A binder for this site on a MerR-family DNA-binding transcriptional regulator from Actinomycetes faced a mixed chemical problem: a largely helical surface on which arginines and lysines lay among glutamates, small polar residues and aromatic rings.

Target sequence: MAGHLQIGEVAERTGLSLRTIRYYGEVDLVSPSSRSEGGFRLYTEHDVERLQVVKRMKPLDFTLEEMREVLSVLDRLEAAGPADRADLLADLTRVRAEAEARRTRLRAKLDAAEAFLADLDRTLGA

Starting antibody Fv: VH: QVQLVQSGAEVKKPGASVKVSCKASGYIFTDGDISWVRQAPGQGLEWMGVISGSGYPEYAQKLQGRVTMTTDTSTSTAYMELRSLRSDDTAVYYCARQDHKGLSVWGQGTTVTVSS VL: DIQMTQSPSSLSASVGDRVTITCRASEDISKYVSWYQQKPGKAPKLLIYAADKLETGVPSRFSGSGSGTDFTLTISSLQPEDFATYYCQQYSSKDTFGQGTKLEIK

This is the structural model for those sequences.
């Protein structure tokens, strides 16, 4: 079937294990779009894009619920008429601000770690 | 590069428990799964279970009730605890990263010897 | 649970020989099979994944094939360093291993 992917191809594209991809379906984060006659999970290119969003949010410590909310906003934006679009874009702007705040905290921790390593290097004569 | 470094060898008596650690580096710990596999002397590989970086375990049925797998995301470390040890639990215990390739990276192994 | 039946359990071959090891799954697992090499005292090493994809850094004399229930690992020209035990593993549902094939070089 053109445009549909089985879980193995999804895993190859995302680097995620089959178990992780199944788990995200079980918790309704990224569900397969359909099933084959043999019962195999079928995913679309859009589903792969949603899995990539999840992968990028995990390093920023977004929770399962936070990721579900972001995916919901993104999905609604695709279907939104003009009246709803402004509110959805405002929601996405709040997500961006939160992601930036988390990036800033990670940067501060990295800077502190680098300063401590420099202190150790001076003591060790490096 | 992805590395898994395990805790050192253990000698235990029957009835005791053992907890083996597996510290991961070189990847985002919450993106991957850690599988535990053991190998008795002269025997093949036996899957024990798997835990996600998010802390969702699944165990081999044979070990259900005796094994607990946990993670500590702040230290990127997975743990496997096996309770009520028996002499036939003597084995090398491996952790391995499970991804789209199966078990792509393996720890060095931890020898657990159970003897009276 | 999916069972993997590996054969032969052991074999002897000479340097330069073509060697074939087979693995049969108890049910259709598509192509979700990996092959591992283990040398004495060492952790297993991934060779092949997804039935036929070569892992980075693995010599091209190693190849895999199969789909569904029947899978094969082939070494096209055996080298002295290929002395090891080889395992297949399915990762379609829970991980299960074949019993292993000990390859001895004459």
């Amino acid at each position: 079937m053109a445009g549909h992917l089985q879980i193995g191809e999804v895993a190859e594209r995302t680097g995620l294990s089959l178990r992780t991809i199944r788990y995200y379906g079980e918790v309704d984060l990224v569900s397969p779009s359909s099933r084959s006659e043999g019962g195999f999970r079928l995913y679309t290119e859009h589903d792969v894009e949603r899995l990539q969003v999840v992968k990028r949010m995990k390093p920023l410590d977004f929770t399962l619920e936070e990721m579900r909310e972001v995916l919901s906003v993104l999905d609604r934006l695709e279907a939104a008429g003009p009246a709803d679009r402004a509110d959805l874009l405002a929601d996405l702007t709040r997500v961006r601000a939160e992601a930036e705040a988390r990036r800033t905290r990670l940067r501060a921790k990295l800077d502190a770690a680098e300063a401590f390593l420099a202190d150790l290097d001076r003591t060790l004569g490096a | 590069q992805v590395q898994l470094v395990q805790s050192g060898a253990e000698v235990k008596k029957p009835g005791a428990s053992v907890k083996v650690s597996c510290k991961a580096s070189g990847y985002i710990f919450t993106d991957g799964d850690i599988s535990w596999v053991r190998q008795a002397p002269g025997q093949g590989l036996e899957w024990m279970g798997v835990i996600s970086g998010s802390g969702y375990p699944e165990y081999a049925q044979k070990l259900q009730g005796r094994v607990t797998m946990t993670t500590d995301t702040s230290t990127s470390t997975a743990y496997m605890e096996l309770r009520s040890l028996r002499s036939d639990d003597t084995a090398v215990y491996y952790c391995a990263r499970q991804d789209h390739k199966g078990l792509s990276v393996w720890g060095q192994g931890t020898t657990v010897t159970v003897s009276s | 649970d999916i069972q993997m039946t590996q054969s032969p359990s052991s074999l002897s071959a000479s340097v330069g020989d073509r060697v074939t090891i087979t693995c049969r799954a108890s049910e259709d697992i598509s192509k979700y099979v990996s092959w591992y090499q283990q040398k004495p005292g060492k952790a297993p090493k991934l060779l092949i994944y997804a039935a036929d994809k070569l892992e980075t850094g693995v010599p091209s004399r190693f190849s895999g094939s199969g789909s569904g229930t029947d899978f094969t690992l082939t070494i096209s020209s055996l080298q002295p360093e290929d002395f090891a035990t080889y395992y297949c593993q399915q990762y379609s549902s829970k991980d299960t291993f074949g019993q292993g094939t000990k390859l001895e070089i004459k």

All structures were computed models of the complex, and all binding outcomes were predictions drawn from them, not measurements. Numbering runs sequentially along each chain, and residues without a heavy-chain or light-chain label belong to the target.

Round 1 combined heavy-chain Ser54Arg and His100Leu with light-chain Tyr49His. The serine had hydrogen-bonded to Lys58, the histidine had rested against Ala11, Glu12 and Gly15, and the tyrosine had grazed Glu12. The predicted interface became neither clearly stronger nor weaker, and the start remained the running best. The new arginine lay against Lys58, the leucine met Gly8, Glu12 and Leu18, and the new histidine found no steady partner, suggesting a roughly even exchange.

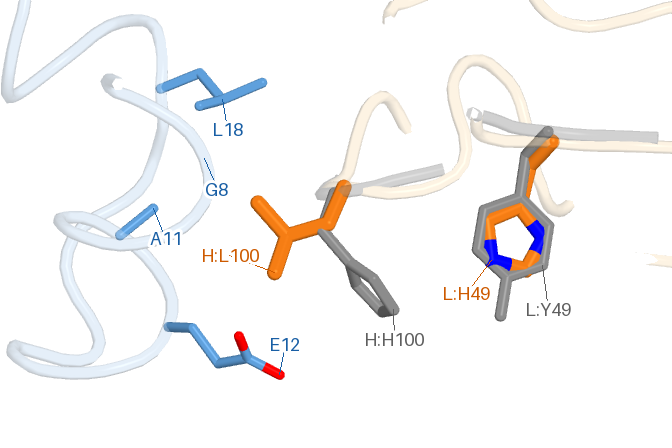
Heavy-chain His100Leu and light-chain Tyr49His near Gly8, Ala11, Glu12 and Leu18, with the old binder overlaid on the new pose, old side chains gray, new ones orange and target residues blue. In every panel, a dashed line is a polar contact in that particular model; the description keeps to bonds found in a majority of the models.

Round 2 made heavy-chain Ile28Val, Asp33Tyr and Tyr56Lys and light-chain Ser92Arg. The isoleucine had touched Pro59, and the aspartate had hydrogen-bonded to Ser17 and Thr20 and paired with Arg19. The tyrosine had contacted Arg19 and Tyr23, and the serine Arg22. The set severely hindered predicted binding and was dropped. No reliable pose emerged; removing an acid and adding two cations beside target arginines was plausibly unfavorable.

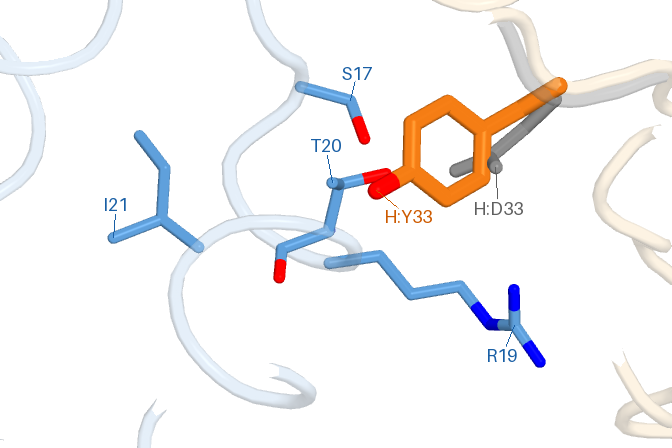
Heavy-chain Asp33Tyr, overlaid on the earlier pose, near Ser17, Arg19 and Thr20.

Round 3 introduced heavy-chain Ile28Thr, Asp31Gln, Ser52Thr and Tyr56Arg. The isoleucine and tyrosine had the contacts just described, while the aspartate had brushed Leu16 and Lys55, and the serine Arg19. The modelled strength of binding shrank, and the variant was set aside. The glutamine gained contacts with Lys55 and Pro59, and both threonines kept their predecessors' partners. The arginine stayed against Tyr23 but lost the backbone hydrogen bond to Arg19, and added positive charge may again have been costly.

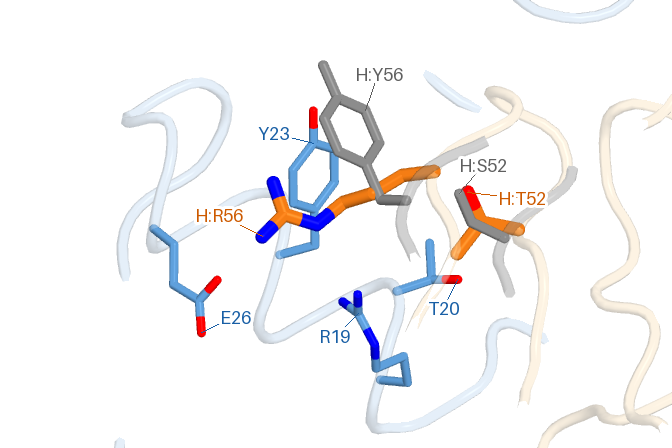
Heavy-chain Tyr56Arg and Ser52Thr near Arg19, Thr20, Tyr23 and Glu26.

Round 4 tested light-chain Ser30Gly, at a serine that had only skimmed Gln6. Predicted binding stayed about where it was, as did the running best. The glycine made no steady contact, so the lost touch probably mattered little.

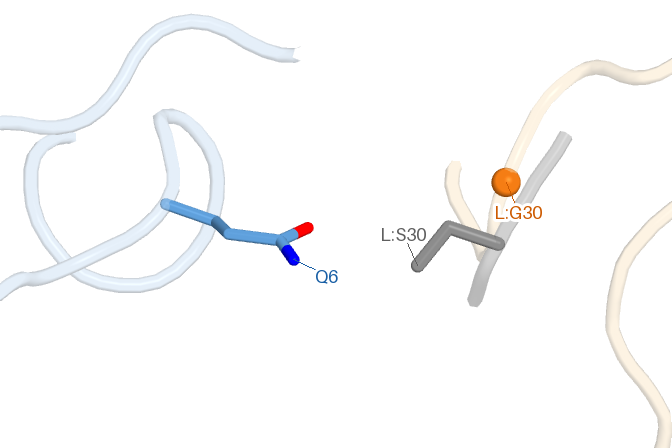
Light-chain Ser30Gly near Gln6.

Round 5 made heavy-chain Gln98Glu, where the glutamine had lightly touched Ser17. This replacement raised predicted affinity and was carried forward. The glutamate touched Ser17 just as lightly, while heavy-chain Thr30 and Asp31 settled against Lys58 and Lys55. Local contacts did not explain the gain, although extra negative charge may have suited the largely basic site.

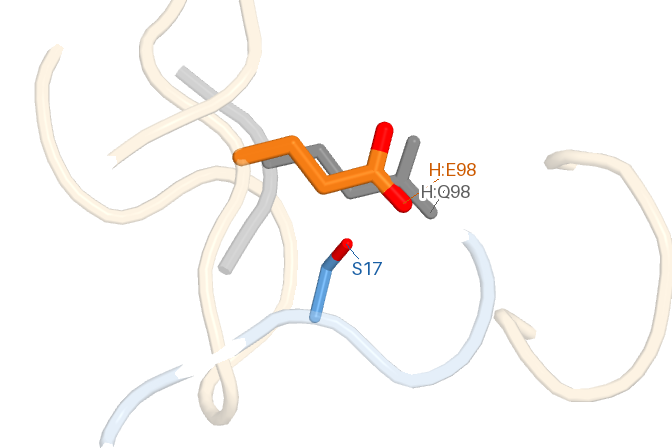
Heavy-chain Gln98Glu near Ser17.

Round 6 combined heavy-chain Ser54Asp, Tyr56Pro, Glu58Asp and His100Asn. In the running best, the serine had hydrogen-bonded to Tyr24, the tyrosine had lain against Tyr23, the glutamate had paired with Arg19, and the histidine had covered Ala11, Glu12 and Gly15. The set was predicted to make the binder more potent, and all four were kept. Heavy-chain Asp54 hydrogen-bonded to Tyr23 and Tyr24 and formed a salt bridge with Lys58. The proline met Tyr23 and made a backbone hydrogen bond to Arg19, and the asparagine kept the histidine's partners, but heavy-chain Asp58 scarcely reached Arg19. The new salt bridge was a plausible contributor, though no replacement was isolated.

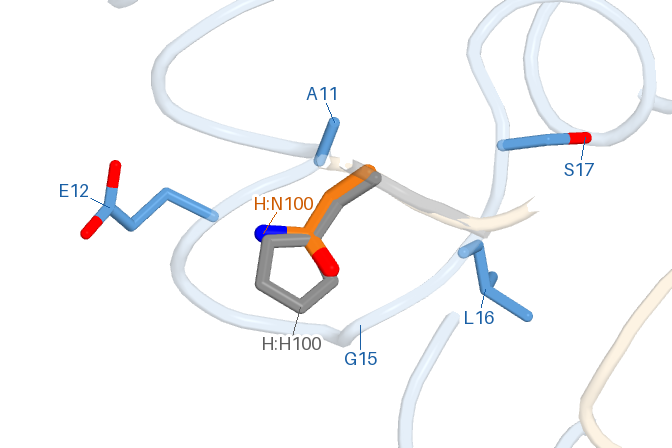
Heavy-chain His100Asn near Ala11, Glu12 and Gly15.

Round 7 tested light-chain Asp95Tyr, at an aspartate with no steady target contact. The modelled interface became weaker, and the aspartate was retained. The tyrosine merely grazed Ser17, while heavy-chain Asp33 regained a salt bridge to Arg19 and heavy-chain Glu98 pressed against Ser17. These contacts did not explain the decline, which may have reflected the lost negative charge.

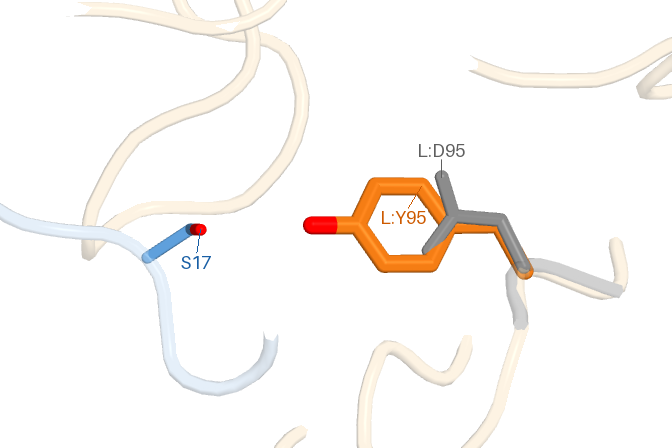
Light-chain Asp95Tyr near Ser17.

Round 8 made heavy-chain Ile28Thr, Asp54Pro, Gly55Ala and Asp99Asn. The isoleucine had touched Pro59, and the first aspartate had engaged Tyr23, Tyr24 and Lys58. The glycine had brushed Tyr23, and the second aspartate Gly15, Leu16 and Ser17. The combination hindered predicted binding and was discarded. The alanine and proline lay against Tyr23 and the asparagine remained peripheral, but the Pro59 contact, the Tyr24 hydrogen bond and the Lys58 salt bridge disappeared, probably outweighing the added packing.

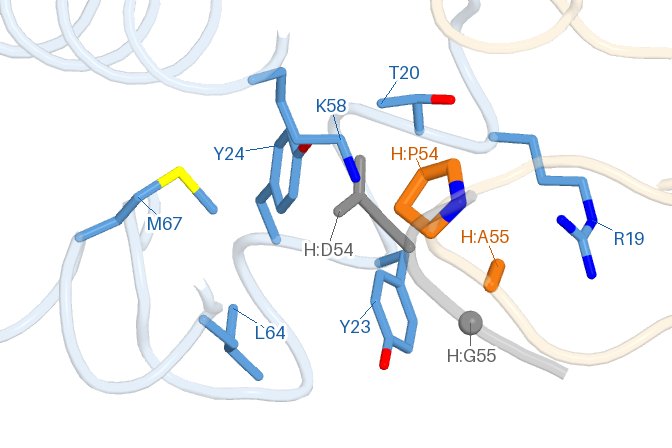
Heavy-chain Asp54Pro and Gly55Ala near Tyr23, Tyr24 and Lys58.

Round 9 introduced heavy-chain Thr30Val, Val50Glu and Glu98Ser, whose original residues had met Lys58, Arg19 and, faintly, Ser17, respectively. Computed binding strength fell, and the running best stood. The new valine touched Pro59 and made a backbone hydrogen bond to Lys58, the serine still grazed Ser17, and the new glutamate lay against Arg19 without a salt bridge. Moving an acid from a useful position to one where it went unpaired may have caused the loss.

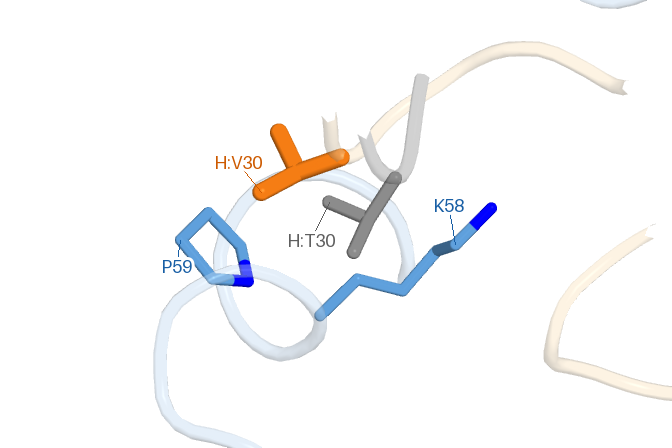
Heavy-chain Thr30Val near Lys58 and Pro59.

Round 10 combined heavy-chain Asp33Tyr, Pro57Asn and Glu98Leu. The aspartate had hydrogen-bonded to Ser17 and Thr20, while the proline had skimmed Arg19 and the glutamate Ser17. Predicted binding went down sharply, and none was kept. The complex could not be modelled with confidence; two acids near Ser17 had given way to bulky, uncharged groups, which probably suited this polar patch poorly.

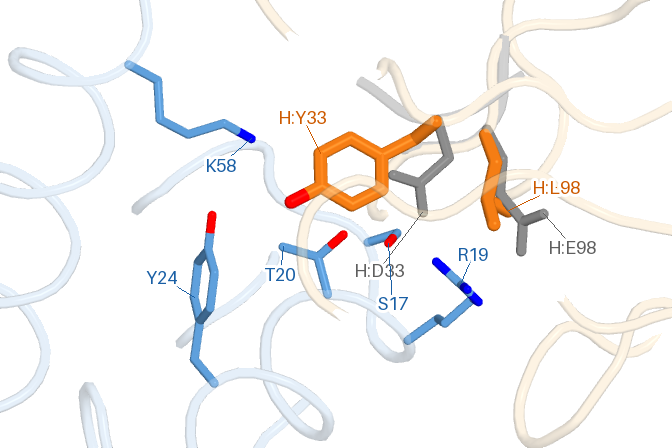
Heavy-chain Asp33Tyr and Glu98Leu, overlaid on the earlier pose, near Ser17, Arg19 and Thr20.

Round 11 made heavy-chain Glu98Gln and Asn100Ile and light-chain Ser93Tyr. The glutamate had grazed Ser17, the asparagine had covered Ala11, Glu12 and Gly15, and the serine had lacked a steady partner. These replacements greatly lowered predicted affinity and were dropped. The tyrosine reached Arg22 and light-chain Asp28 met Phe40, but the glutamine left Ser17 and the isoleucine left Gly15. Contacts with Pro59 and Lys58 also vanished, as did the salt bridge from light-chain Lys53 to Glu12, suggesting a broader shift on top of reversing round 5.

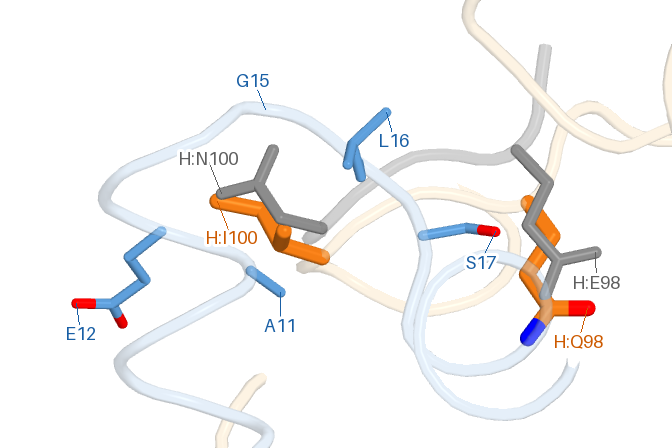
Heavy-chain Asn100Ile and Glu98Gln near Ala11, Glu12, Gly15 and Ser17.

Round 12 introduced heavy-chain Asp33Tyr, Asp58Glu and Asp99Arg. The first aspartate had bonded to Ser17 and Thr20, the second had brushed Arg19, and the third had brushed Gly15, Leu16 and Ser17. The binder was predicted to be far less potent than the running best, which stayed. Again there was no dependable pose. Heavy-chain Asp33Tyr was common to all three such rounds, implicating it without isolating it.

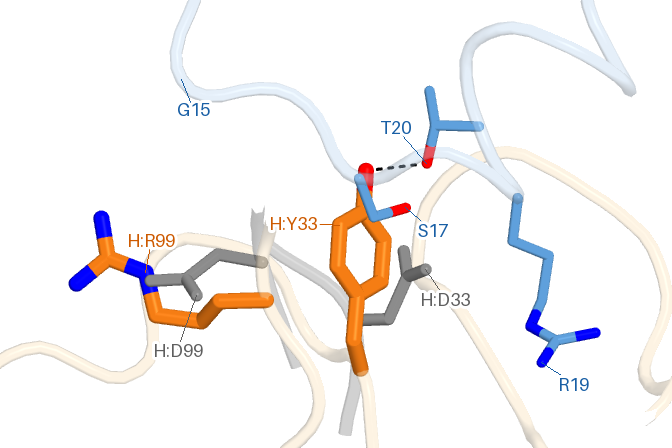
Heavy-chain Asp33Tyr and Asp99Arg near Gly15, Ser17, Arg19 and Thr20.

Round 13 tested light-chain Ser30Thr, at a serine that by then had no steady contact. The predicted interface was about as strong as before, and the replacement was not adopted. The threonine also found no partner, consistent with a peripheral position, although heavy-chain Asp31 regained contact with Lys55.

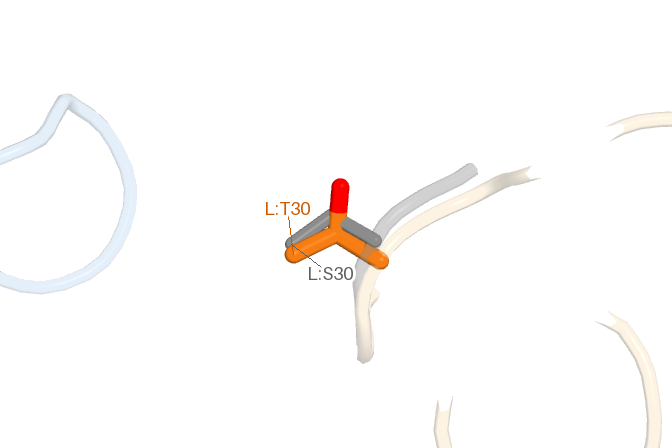
Light-chain Ser30Thr, with no target residue close enough to draw.

Round 14 combined heavy-chain Ile28Trp, Ser52Tyr, Asp54Leu and Asp58Trp. The isoleucine had touched Pro59, the serine had hydrogen-bonded to Arg19, the first aspartate had engaged Tyr23, Tyr24 and Lys58, and the second had grazed Arg19. The set hindered modelled binding and was discarded. The leucine reached Tyr24, Lys58, Leu64 and Met67, and the tyrosine and heavy-chain Trp58 lay against Arg19, but the Pro59 contact was lost. Hydrophobic packing apparently could not make up for the Lys58 salt bridge and the hydrogen bonds to Arg19, Tyr23 and Tyr24.

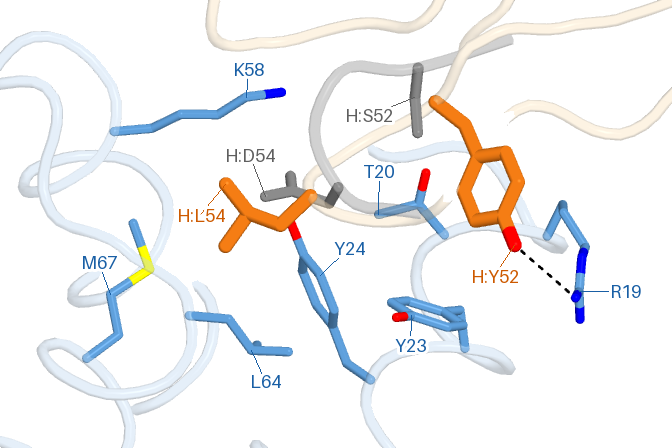
Heavy-chain Asp54Leu and Ser52Tyr near Arg19, Tyr23, Tyr24, Lys58, Leu64 and Met67.

Round 15 made heavy-chain Thr30Gln, where the threonine had rested against Lys58. The predicted strength of binding persisted with little change, and the threonine stayed. The glutamine kept that contact and added hydrogen bonds involving Lys58 and Asp61, which perhaps only replaced bonds to water.

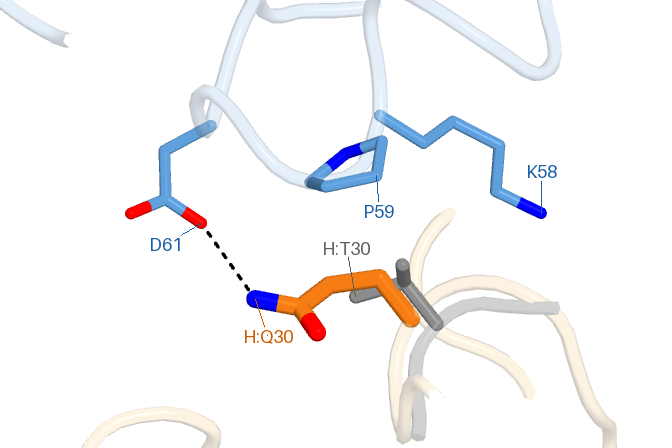
Heavy-chain Thr30Gln near Lys58, Pro59 and Asp61.

Round 16 introduced heavy-chain Gly53Ala with light-chain Tyr49Trp and Ser92Tyr. The glycine had made no steady contact, the tyrosine had grazed Glu12, and the serine had made a backbone hydrogen bond to Arg22. Predicted binding went up, and all three were kept. The tryptophan lay against Glu12, and the new tyrosine preserved the Arg22 bond while reaching Phe40. The alanine found no partner, and heavy-chain Asp54 no longer packed against Tyr23. Added aromatic contact probably helped, though the individual contributions were not separated.

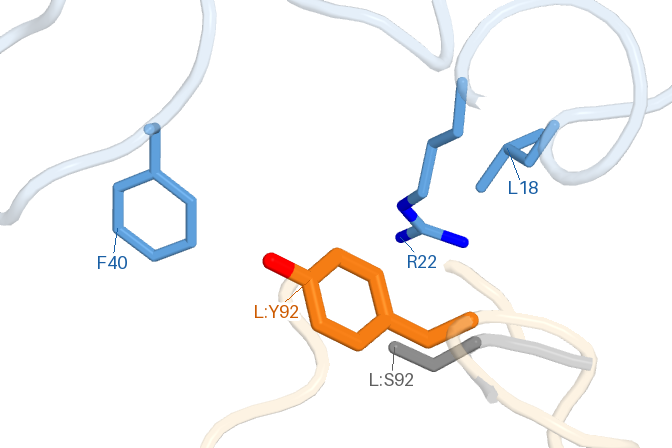
Light-chain Ser92Tyr near Leu18, Arg22 and Phe40.

This design was the overall best, predicted to bind far better than the start, with a moderately confident interface. It carried heavy-chain Gly53Ala, Ser54Asp, Tyr56Pro, Glu58Asp, Gln98Glu and His100Asn, and light-chain Tyr49Trp and Ser92Tyr.

Final sequence: VH: QVQLVQSGAEVKKPGASVKVSCKASGYIFTDGDISWVRQAPGQGLEWMGVISADGPPDYAQKLQGRVTMTTDTSTSTAYMELRSLRSDDTAVYYCAREDNKGLSVWGQGTTVTVSS VL: DIQMTQSPSSLSASVGDRVTITCRASEDISKYVSWYQQKPGKAPKLLIWAADKLETGVPSRFSGSGSGTDFTLTISSLQPEDFATYYCQQYYSKDTFGQGTKLEIK

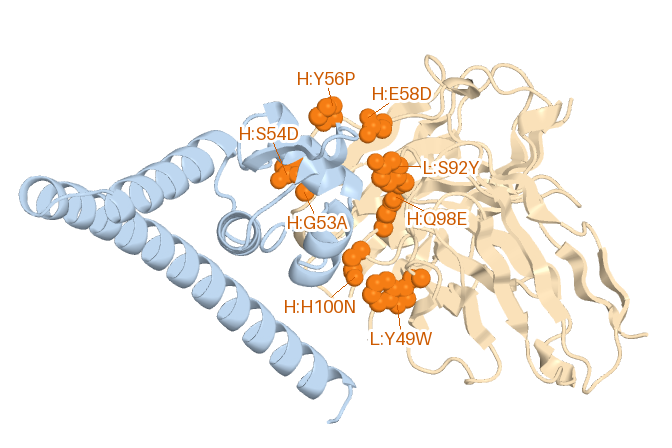
The whole final complex, with the target pale blue, the binder pale orange and side chains that differ from the start as orange spheres.

The predictions favored an acidic, hydrogen-bonding heavy-chain surface. In the final model, heavy-chain Asp33 bonded to Ser17 and Thr20, and heavy-chain Asp54 to Tyr24 and Lys58. Heavy-chain Val50, Ser52, Pro56 and Asp58 surrounded Arg19, the aspartate now forming a salt bridge. Heavy-chain Glu98 and light-chain Asp95 were each preferred in a single-replacement comparison despite little direct contact.

Around this center, the models favored heavy-chain Ile28 on Pro59, heavy-chain Asn100 over Ala11, Glu12 and Gly15, and light-chain Lys53 paired with Glu12. Aromatic rings served the light-chain side: its Tyr32 and Tyr91 on Leu18, its Trp49 on Glu12 and its Tyr92 on Phe40. Light-chain position 30 tolerated small residues, and heavy-chain position 30 accepted threonine or glutamine. The predictions, mostly from combined replacements, argued against tyrosine at heavy-chain position 33, cations at heavy-chain position 56, and trading the central acids and hydrogen bonds for hydrophobic bulk.